# Substitutions in a minibinder against a DUF3310 protein

The target is a DUF3310 domain-containing protein from Bifidobacteriaceae. Its site is a mostly helical surface with adjoining loops.

Target sequence: MSTPEYYKYDDGETHFECFDISRYYSGDWARVIQYVFRWQKKGGVEDLEKALACAKDARGNGMTPHPIIKSHILRRTINKKLYILWTQDFSNASKVWKNIKMHYDATDEVIDALEEMIRGAK

Starting minibinder: MLSDRELRSLARDAADYFEESGEISSGEREARRRALLEVFRDLVASGASDEEFIRFLRELFRRYASR

The predicted pose of the binder on its target:
Amino acid sequence: MSTPEYYKYDDGETHFECFDISRYYSGDWARVIQYVFRWQKKGGVEDLEKALACAKDARGNGMTPHPIIKSHILRRTINKKLYILWTQDFSNASKVWKNIKMHYDATDEVIDALEEMIRGAK
Amino acid sequence: MLSDRELRSLARDAADYFEESGEISSGEREARRRALLEVFRDLVASGASDEEFIRFLRELFRRYASR
Repeated sequence: MSTPEYYKYDDGETHFECFDISRYYSGDWARVIQYVFRWQKKGGVEDLEKALACAKDARGNGMTPHPIIKSHILRRTINKKLYILWTQDFSNASKVWKNIKMHYDATDEVIDALEEMIRGAK
Repeated sequence: MLSDRELRSLARDAADYFEESGEISSGEREARRRALLEVFRDLVASGASDEEFIRFLRELFRRYASR
């Protein structure tokens, strides 16, 4: 077993791993995706706090929540996975997935969503 | 409630999905994007909740997801 269960998405029809999305992002945004993906199964609120810190660091450095690759085909594939996570409210994080998939810089909206999730989890 | 900026981004994604599925050609994508945006705007203007909008998207894409 090379991928932990808390990094797997499986709804019986679609199967993928968190890394199928996160490996195409900058370091901070990859970490946001990974912490939010797994938080309910591994780190709990502490993972959300780590995600928030990474999103704030990305904002301070001008890094947007978009893939760093140029392939239109690959970007569409990533966006399909984000659509699934959003519409299934995966990891109770619908607002995070929705805002990450936007074609504009929704960093502030992701930060707001993470703060809301942390408040709701306490 | 989804903002118009969010709807424009989602309409772009929806048109891309229809093109990838083969339902439309690349030459038809922009026309489909504009049409989908108007459908999304009408749905939101009618008072749809975020949950209702997501349910609409799931139904809209069910045909194309299954090919």

Structures and changes in binding all come from computer prediction, not from laboratory measurement. The binder has 67 residues, and every residue below with a higher number belongs to the target. Each round starts from the best design so far, and substitutions carry forward only if they improve on it.

## Round 1: D16Q and I54H

Does D16Q with I54H sacrifice binding strength? Yes, predicted strength falls. In the starting binder, Asp16 forms a salt bridge with target Arg76, and Ile54 rests against Trp86 and Thr87. The variant cannot be placed reliably. Either removing the charge or putting a polar ring into a nonpolar contact could be responsible.

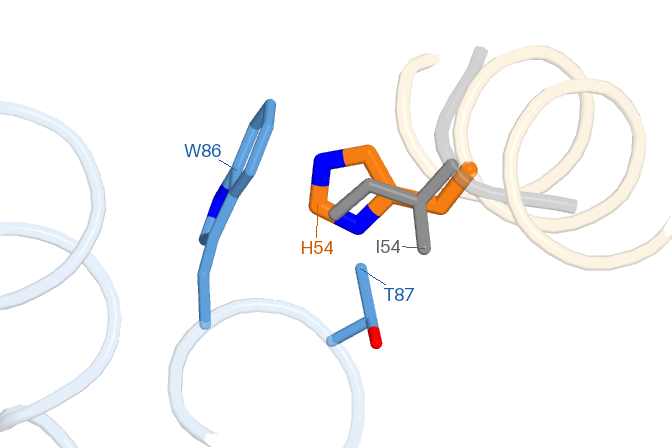
I54H beside target Trp86 and Thr87, with the old side chain gray, the new one orange and target residues blue. In every panel, a dashed line is a polar contact in that particular model; a bond that most other predictions lack is treated as absent in the text.

## Round 2: I54V

Will I54V let the binder engage the target more strongly? No, less strongly, in the prediction. Valine, one carbon smaller, still meets Trp86 and Thr87 from helix 3 and adds Phe90. Helix 1 gains contacts with His103 and Asn79, but Arg5 loses Tyr104 and Glu109, and Ser9 loses its hydrogen bond to the His103 backbone. The smaller side chain may shift how the whole binder sits.

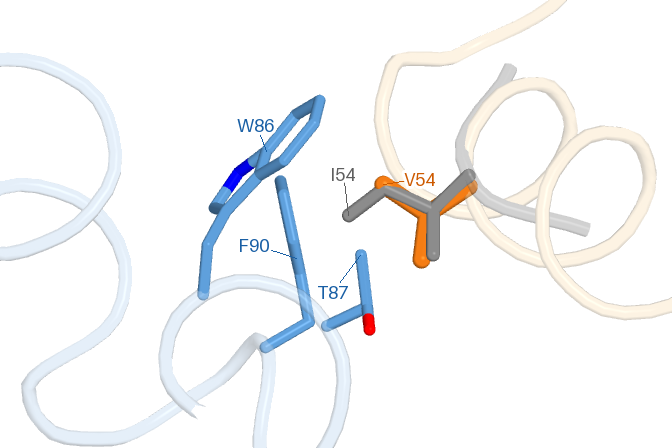
I54V with target Trp86, Thr87 and Phe90.

## Round 3: L10V and L43R

Would you keep the variant with L10V and L43R or drop it? Drop it; predicted binding suffers. In helix 1, Val10 retains leucine's contacts with Trp86 and Met102 and adds Tyr83, while position 43 in helix 2 has no lasting target contact before or after. Elsewhere, Leu2 gains Trp86, but Arg5 loses its salt bridge and Ser9 its links to His103 and Tyr104. Those losses may matter, though neither substitution can be singled out.

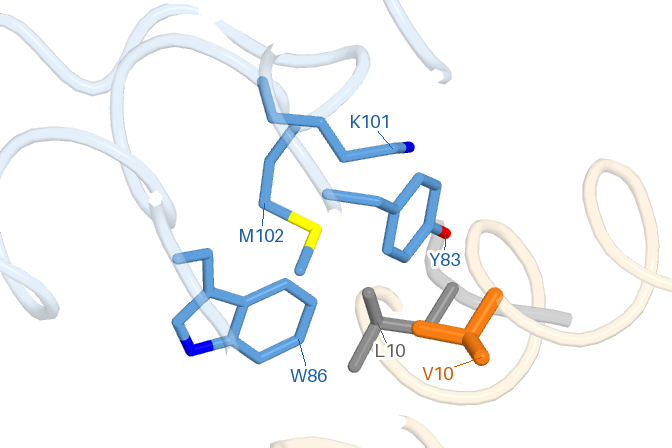
L10V with target Tyr83, Trp86, Lys101 and Met102.

## Round 4: L10Y and R58T

How do L10Y and R58T affect recognition of the target? Modelled recognition suffers badly, and no dependable complex emerges. Tyrosine may be too bulky for Leu10's place against Trp86 and Met102. Threonine may also be too short to replace Arg58, which reaches from helix 3 to hydrogen-bond with the Thr87 backbone.

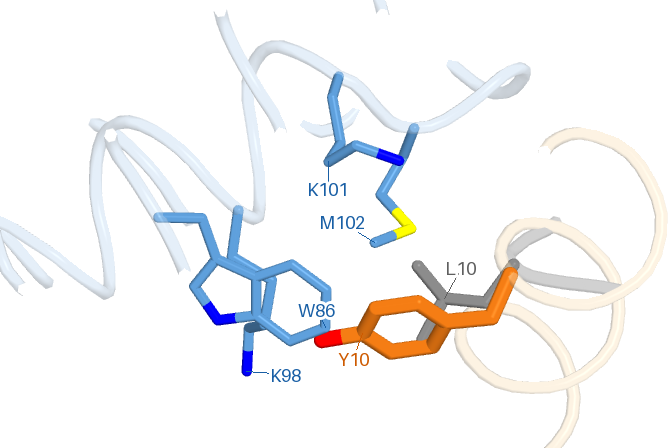
L10Y overlaid on the earlier pose, with target Trp86, Lys98, Lys101 and Met102.

## Round 5: D16Q and R29E

Which way does binding move with D16Q and R29E? Downward: predicted binding deteriorates. Binder Arg29 in helix 2 lies near the like-charged Arg76, so glutamate could relieve repulsion, but D16Q removes a salt-bridge partner of that same arginine. The variant's position is uncertain. Both variants carrying D16Q fare worse, which suggests, without proving, that Asp16's charge matters.

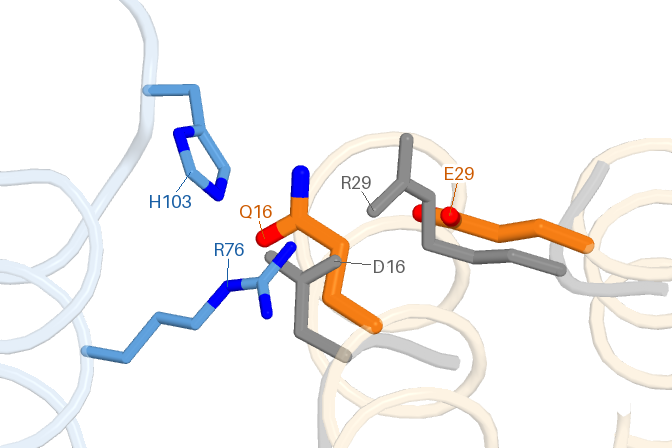
D16Q and R29E with target Arg76 and His103.

## Round 6: R12H and D13L

Would R12H and D13L hurt how this binder sticks? Yes, they are predicted to hurt greatly. Arg12 and Asp13 both lie against target His103, and Asp13 also hydrogen-bonds to it and pairs with Lys101. Leucine can make neither polar bond, a plausible reason why the variant finds no settled position, although R12H may contribute.

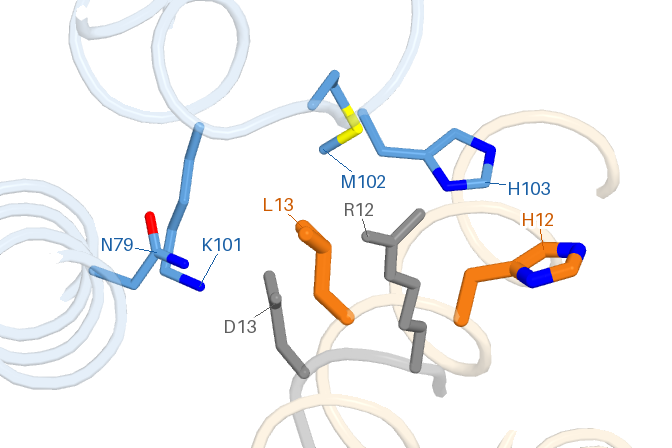
D13L and R12H with target Asn79, Lys101, Met102 and His103.

## Round 7: Y17A

Does Y17A sacrifice binding strength? Yes, the computed loss is large. Tyr17 in helix 1 hydrogen-bonds to the side chain and backbone of Asn79 and leans on Lys80. Alanine lacks both ring and hydroxyl, and no reliable arrangement is found. This lone substitution shows that the position matters, but not whether through bulk or hydrogen bonding.

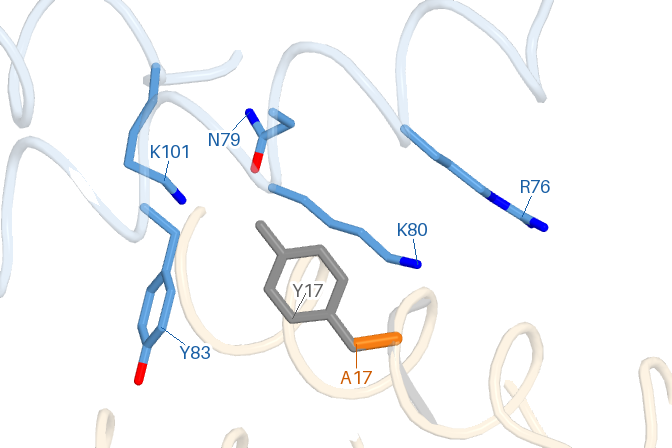
Y17A overlaid on the earlier pose, with target Arg76, Asn79, Lys80, Tyr83 and Lys101.

## Round 8: R58W

Will R58W let the binder engage more strongly? No, it is expected to engage less strongly. Flexible Arg58 both lies against Thr87 and bonds to its backbone. A rigid indole probably cannot do both, though the modelled complex is too uncertain to confirm this.

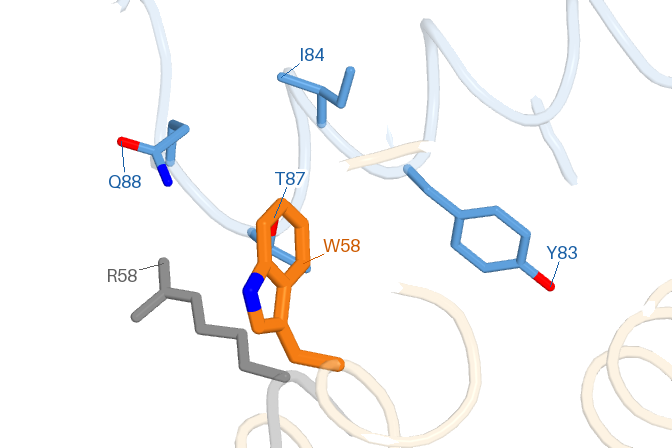
R58W with target Tyr83, Ile84, Thr87 and Gln88.

## Round 9: R5N and S9K

Would you keep or drop R5N with S9K? Drop it; predicted binding suffers severely. Early in helix 1, Arg5 pairs with Glu109, Ser9 bonds to the His103 backbone, and both touch Tyr104. The variant has no clear placement. Asparagine lacks arginine's reach and charge, and lysine may crowd the target loop where serine fits.

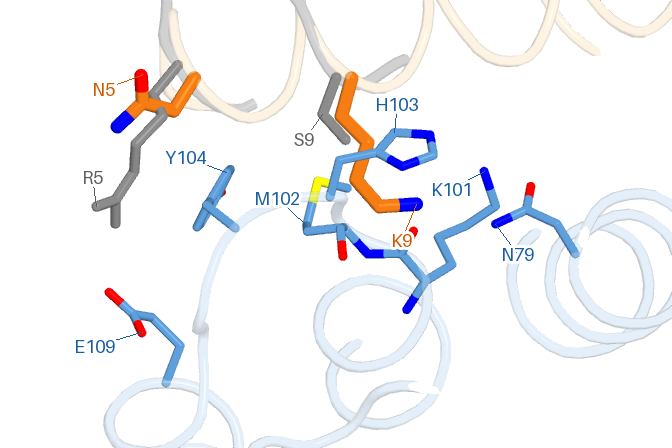
S9K and R5N overlaid on the earlier pose, with target Asn79, Lys101, Met102, His103, Tyr104 and Glu109.

## Round 10: L2V and R58F

What do L2V and R58F do to recognition? It suffers greatly in the prediction, leaving the binding geometry unresolved. Leu2, in the binder's opening loop, touches Lys98, which valine may not reach. Phenylalanine's side chain cannot supply Arg58's hydrogen bond to Thr87, so either change could contribute.

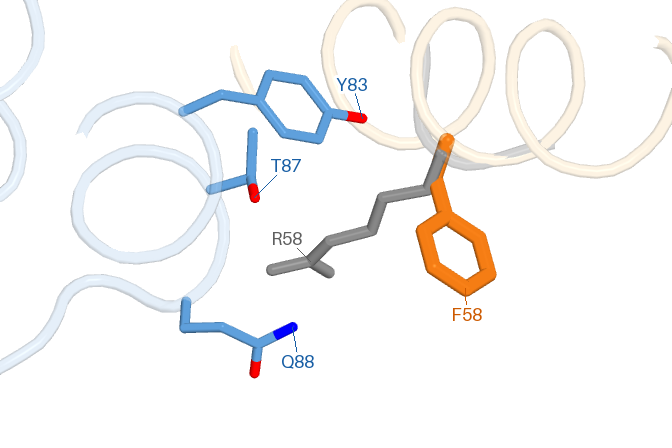
R58F overlaid on the earlier pose, with target Tyr83, Thr87 and Gln88.

## Round 11: Y17H and R58S

In which direction do Y17H and R58S move binding? Sharply downward, as computed, with no trustworthy complex to inspect. Both replacements can form hydrogen bonds, but both are shorter. Histidine may fall short of Tyr17's partner Asn79, and serine of Arg58's partner Thr87.

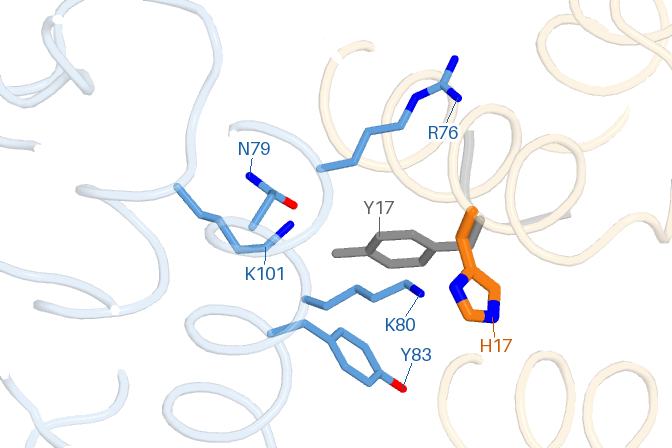
Y17H overlaid on the earlier pose, with target Arg76, Asn79, Lys80, Tyr83 and Lys101.

## Round 12: Y17W and F61V

Would Y17W and F61V hurt how the binder sticks? No, they are actually predicted to help, and both carry forward. Trp17 gives up tyrosine's contacts with Asn79 and Lys80 to lie against Tyr83, which position 61 in helix 3 still touches as valine. Leu57 loses contact with Tyr83, but Leu10 gains it, and Asp13 adds hydrogen bonds to Asn79 and Tyr83.

A larger ring on one helix and a smaller side chain on the other may fit better around Tyr83, though the credit cannot be divided. Alongside Y17A, this suggests that position 17 needs a large aromatic surface more than tyrosine's particular hydrogen bonds.

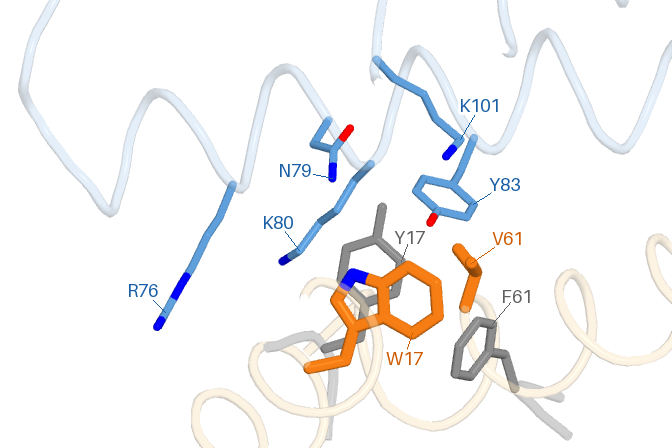
Y17W and F61V with target Arg76, Asn79, Lys80, Tyr83 and Lys101.

## Round 13: D13E and D16E

Do D13E and D16E sacrifice binding strength? Yes, much predicted strength is lost. Asp13 now hydrogen-bonds to Asn79, Tyr83 and His103 and pairs with Lys101, while Asp16 pairs with Arg76. Glutamate preserves each charge but adds a carbon, and the binder no longer docks convincingly. Length apparently matters at one or both positions.

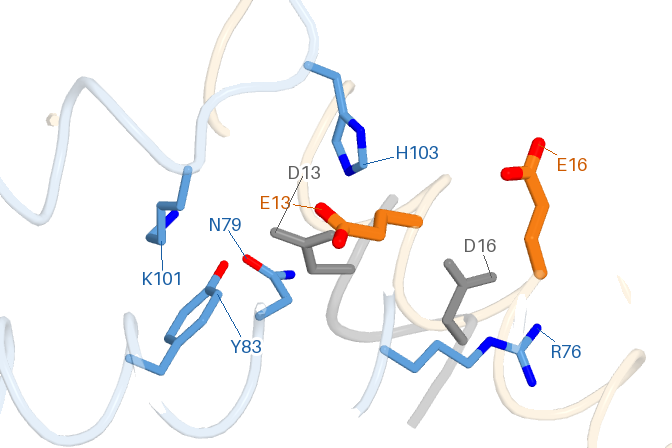
D13E and D16E overlaid on the earlier pose, with target Arg76, Asn79, Tyr83, Lys101 and His103.

## Round 14: R5N and R55V

Will R5N and R55V strengthen engagement? No, modelled engagement is far weaker and its geometry uncertain. Arg55 in helix 3 has no consistent target partner, so losing Arg5's hold on Tyr104 and Glu109 is the likelier cause. An indirect effect remains possible, since valine is a poor helix former.

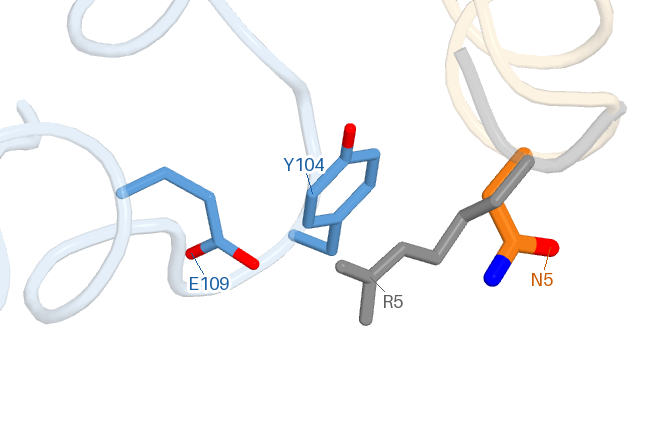
R5N overlaid on the earlier pose, with target Tyr104 and Glu109.

## Round 15: D13L and A65T

Would you keep or drop D13L with A65T? Drop it; computed binding suffers heavily, and no credible fit appears. Leucine again removes Asp13's polar group. Ala65 in helix 3 touches Lys80 and hydrogen-bonds to it through the binder backbone, a close approach that branched threonine might also disturb.

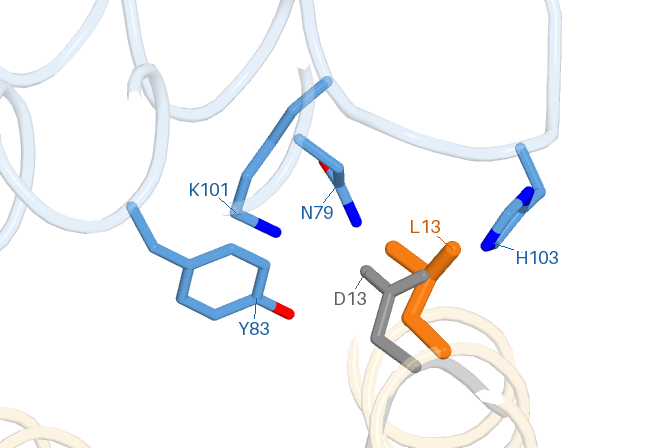
D13L overlaid on the earlier pose, with target Asn79, Tyr83, Lys101 and His103.

## Round 16: E20G and A65G

How does recognition respond to E20G and A65G? It is predicted to suffer badly. Both original residues hold target Lys80, Glu20 by a salt bridge and Ala65 by close contact. Glycine removes those side chains and may loosen both helices, but the variant's placement is too doubtful to separate these effects.

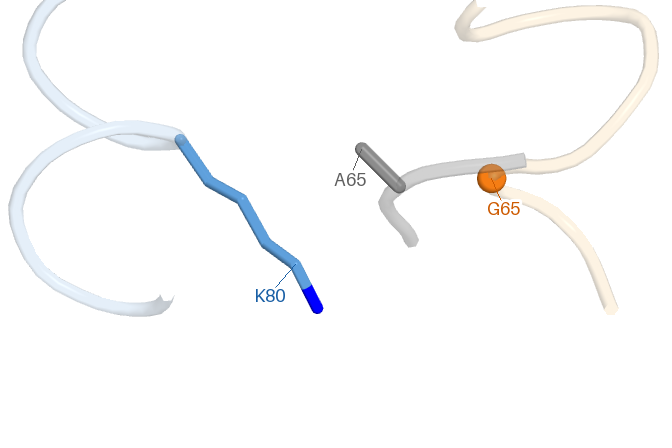
A65G overlaid on the earlier pose, with target Lys80.

## Round 17: L10V

Which way does binding move with L10V alone? Upward: predicted binding improves greatly, and Val10 carries forward. Like leucine, it touches Tyr83 and Trp86, while Leu57 gains contacts with Tyr83 and Thr87, and Leu2 with Trp86. The smaller side chain may let its neighbours settle closer.

The same substitution is part of a worse variant in round 3, where it comes with L43R and without Trp17 and Val61. Either difference could explain the reversal.

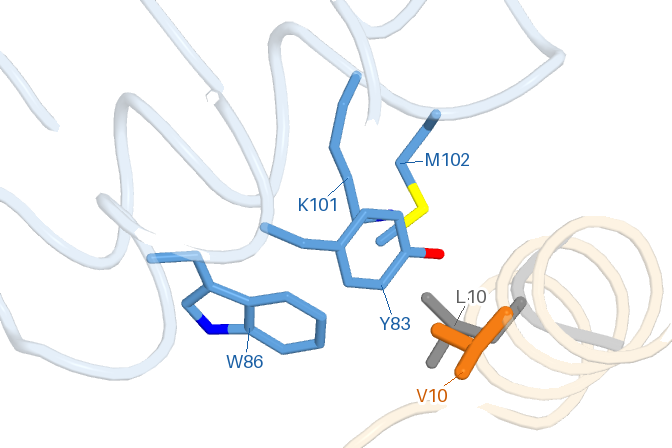
L10V with target Tyr83, Trp86, Lys101 and Met102.

## Round 18: L2I and R12E

Would L2I and R12E hurt how the binder sticks? No, they are expected to help, and both are kept. Ile2 only grazes Trp86, where leucine rests against it. Glu12 retains arginine's contact with His103 and adds a hydrogen bond to it, while Glu6 gains packing against Lys98. An acidic hydrogen-bond acceptor plausibly suits this histidine and its basic surroundings, though R12E is not tested alone.

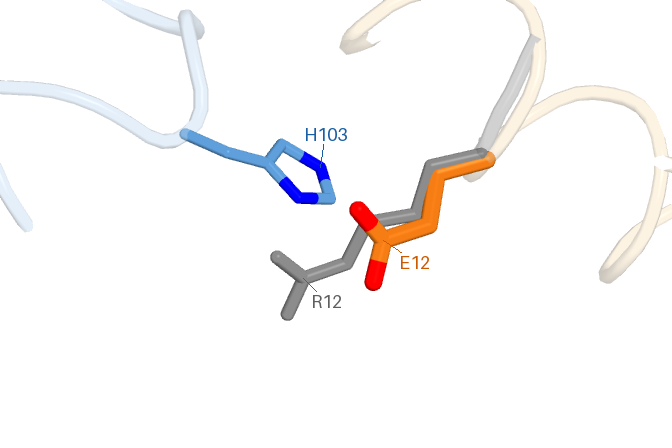
R12E with target His103.

## What this target wants from a binder

The best design overall carries L2I, L10V, R12E, Y17W and F61V. It is predicted to bind far better than the start, through a confidently modelled interface.

Final sequence: MISDRELRSVAEDAADWFEESGEISSGEREARRRALLEVFRDLVASGASDEEFIRFLRELVRRYASR

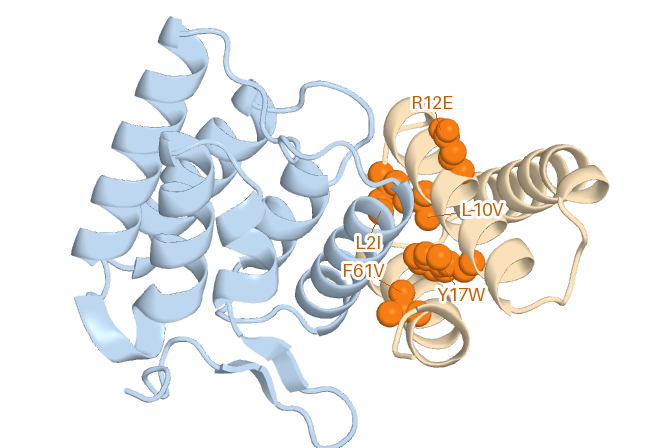
The final complex, with the target pale blue, the binder pale orange and side chains that differ from the start as orange spheres.

The predictions favor a closely fitted nonpolar centre, built by binder helices 1 and 3 over target Tyr83, Ile84, Trp86 and Thr87. It combines a large aromatic at 17, compact valines at 10 and 61, and the aliphatic Ile54 and Leu57, with Arg58 reaching the Thr87 backbone.

Around that centre, they favor acids facing the target's bases: Glu6 for Lys98, Asp16 for Arg76, and Glu20 for Arg76 and Lys80. Short Asp13 links Asn79, Tyr83 and His103, while Ser9 and Glu12 also hydrogen-bond to His103. Long, positive Arg5 meets Tyr104 and Glu109, and small Ala65 sits against Lys80.

The predictions most directly disfavor alanine at 17, valine at 54 and tryptophan at 58. Paired substitutions argue less directly against any other tested replacement of Arg58, added bulk at 9 or 10, shortening Arg5, neutralising or lengthening Asp13 or Asp16, and glycine at 20 and 65.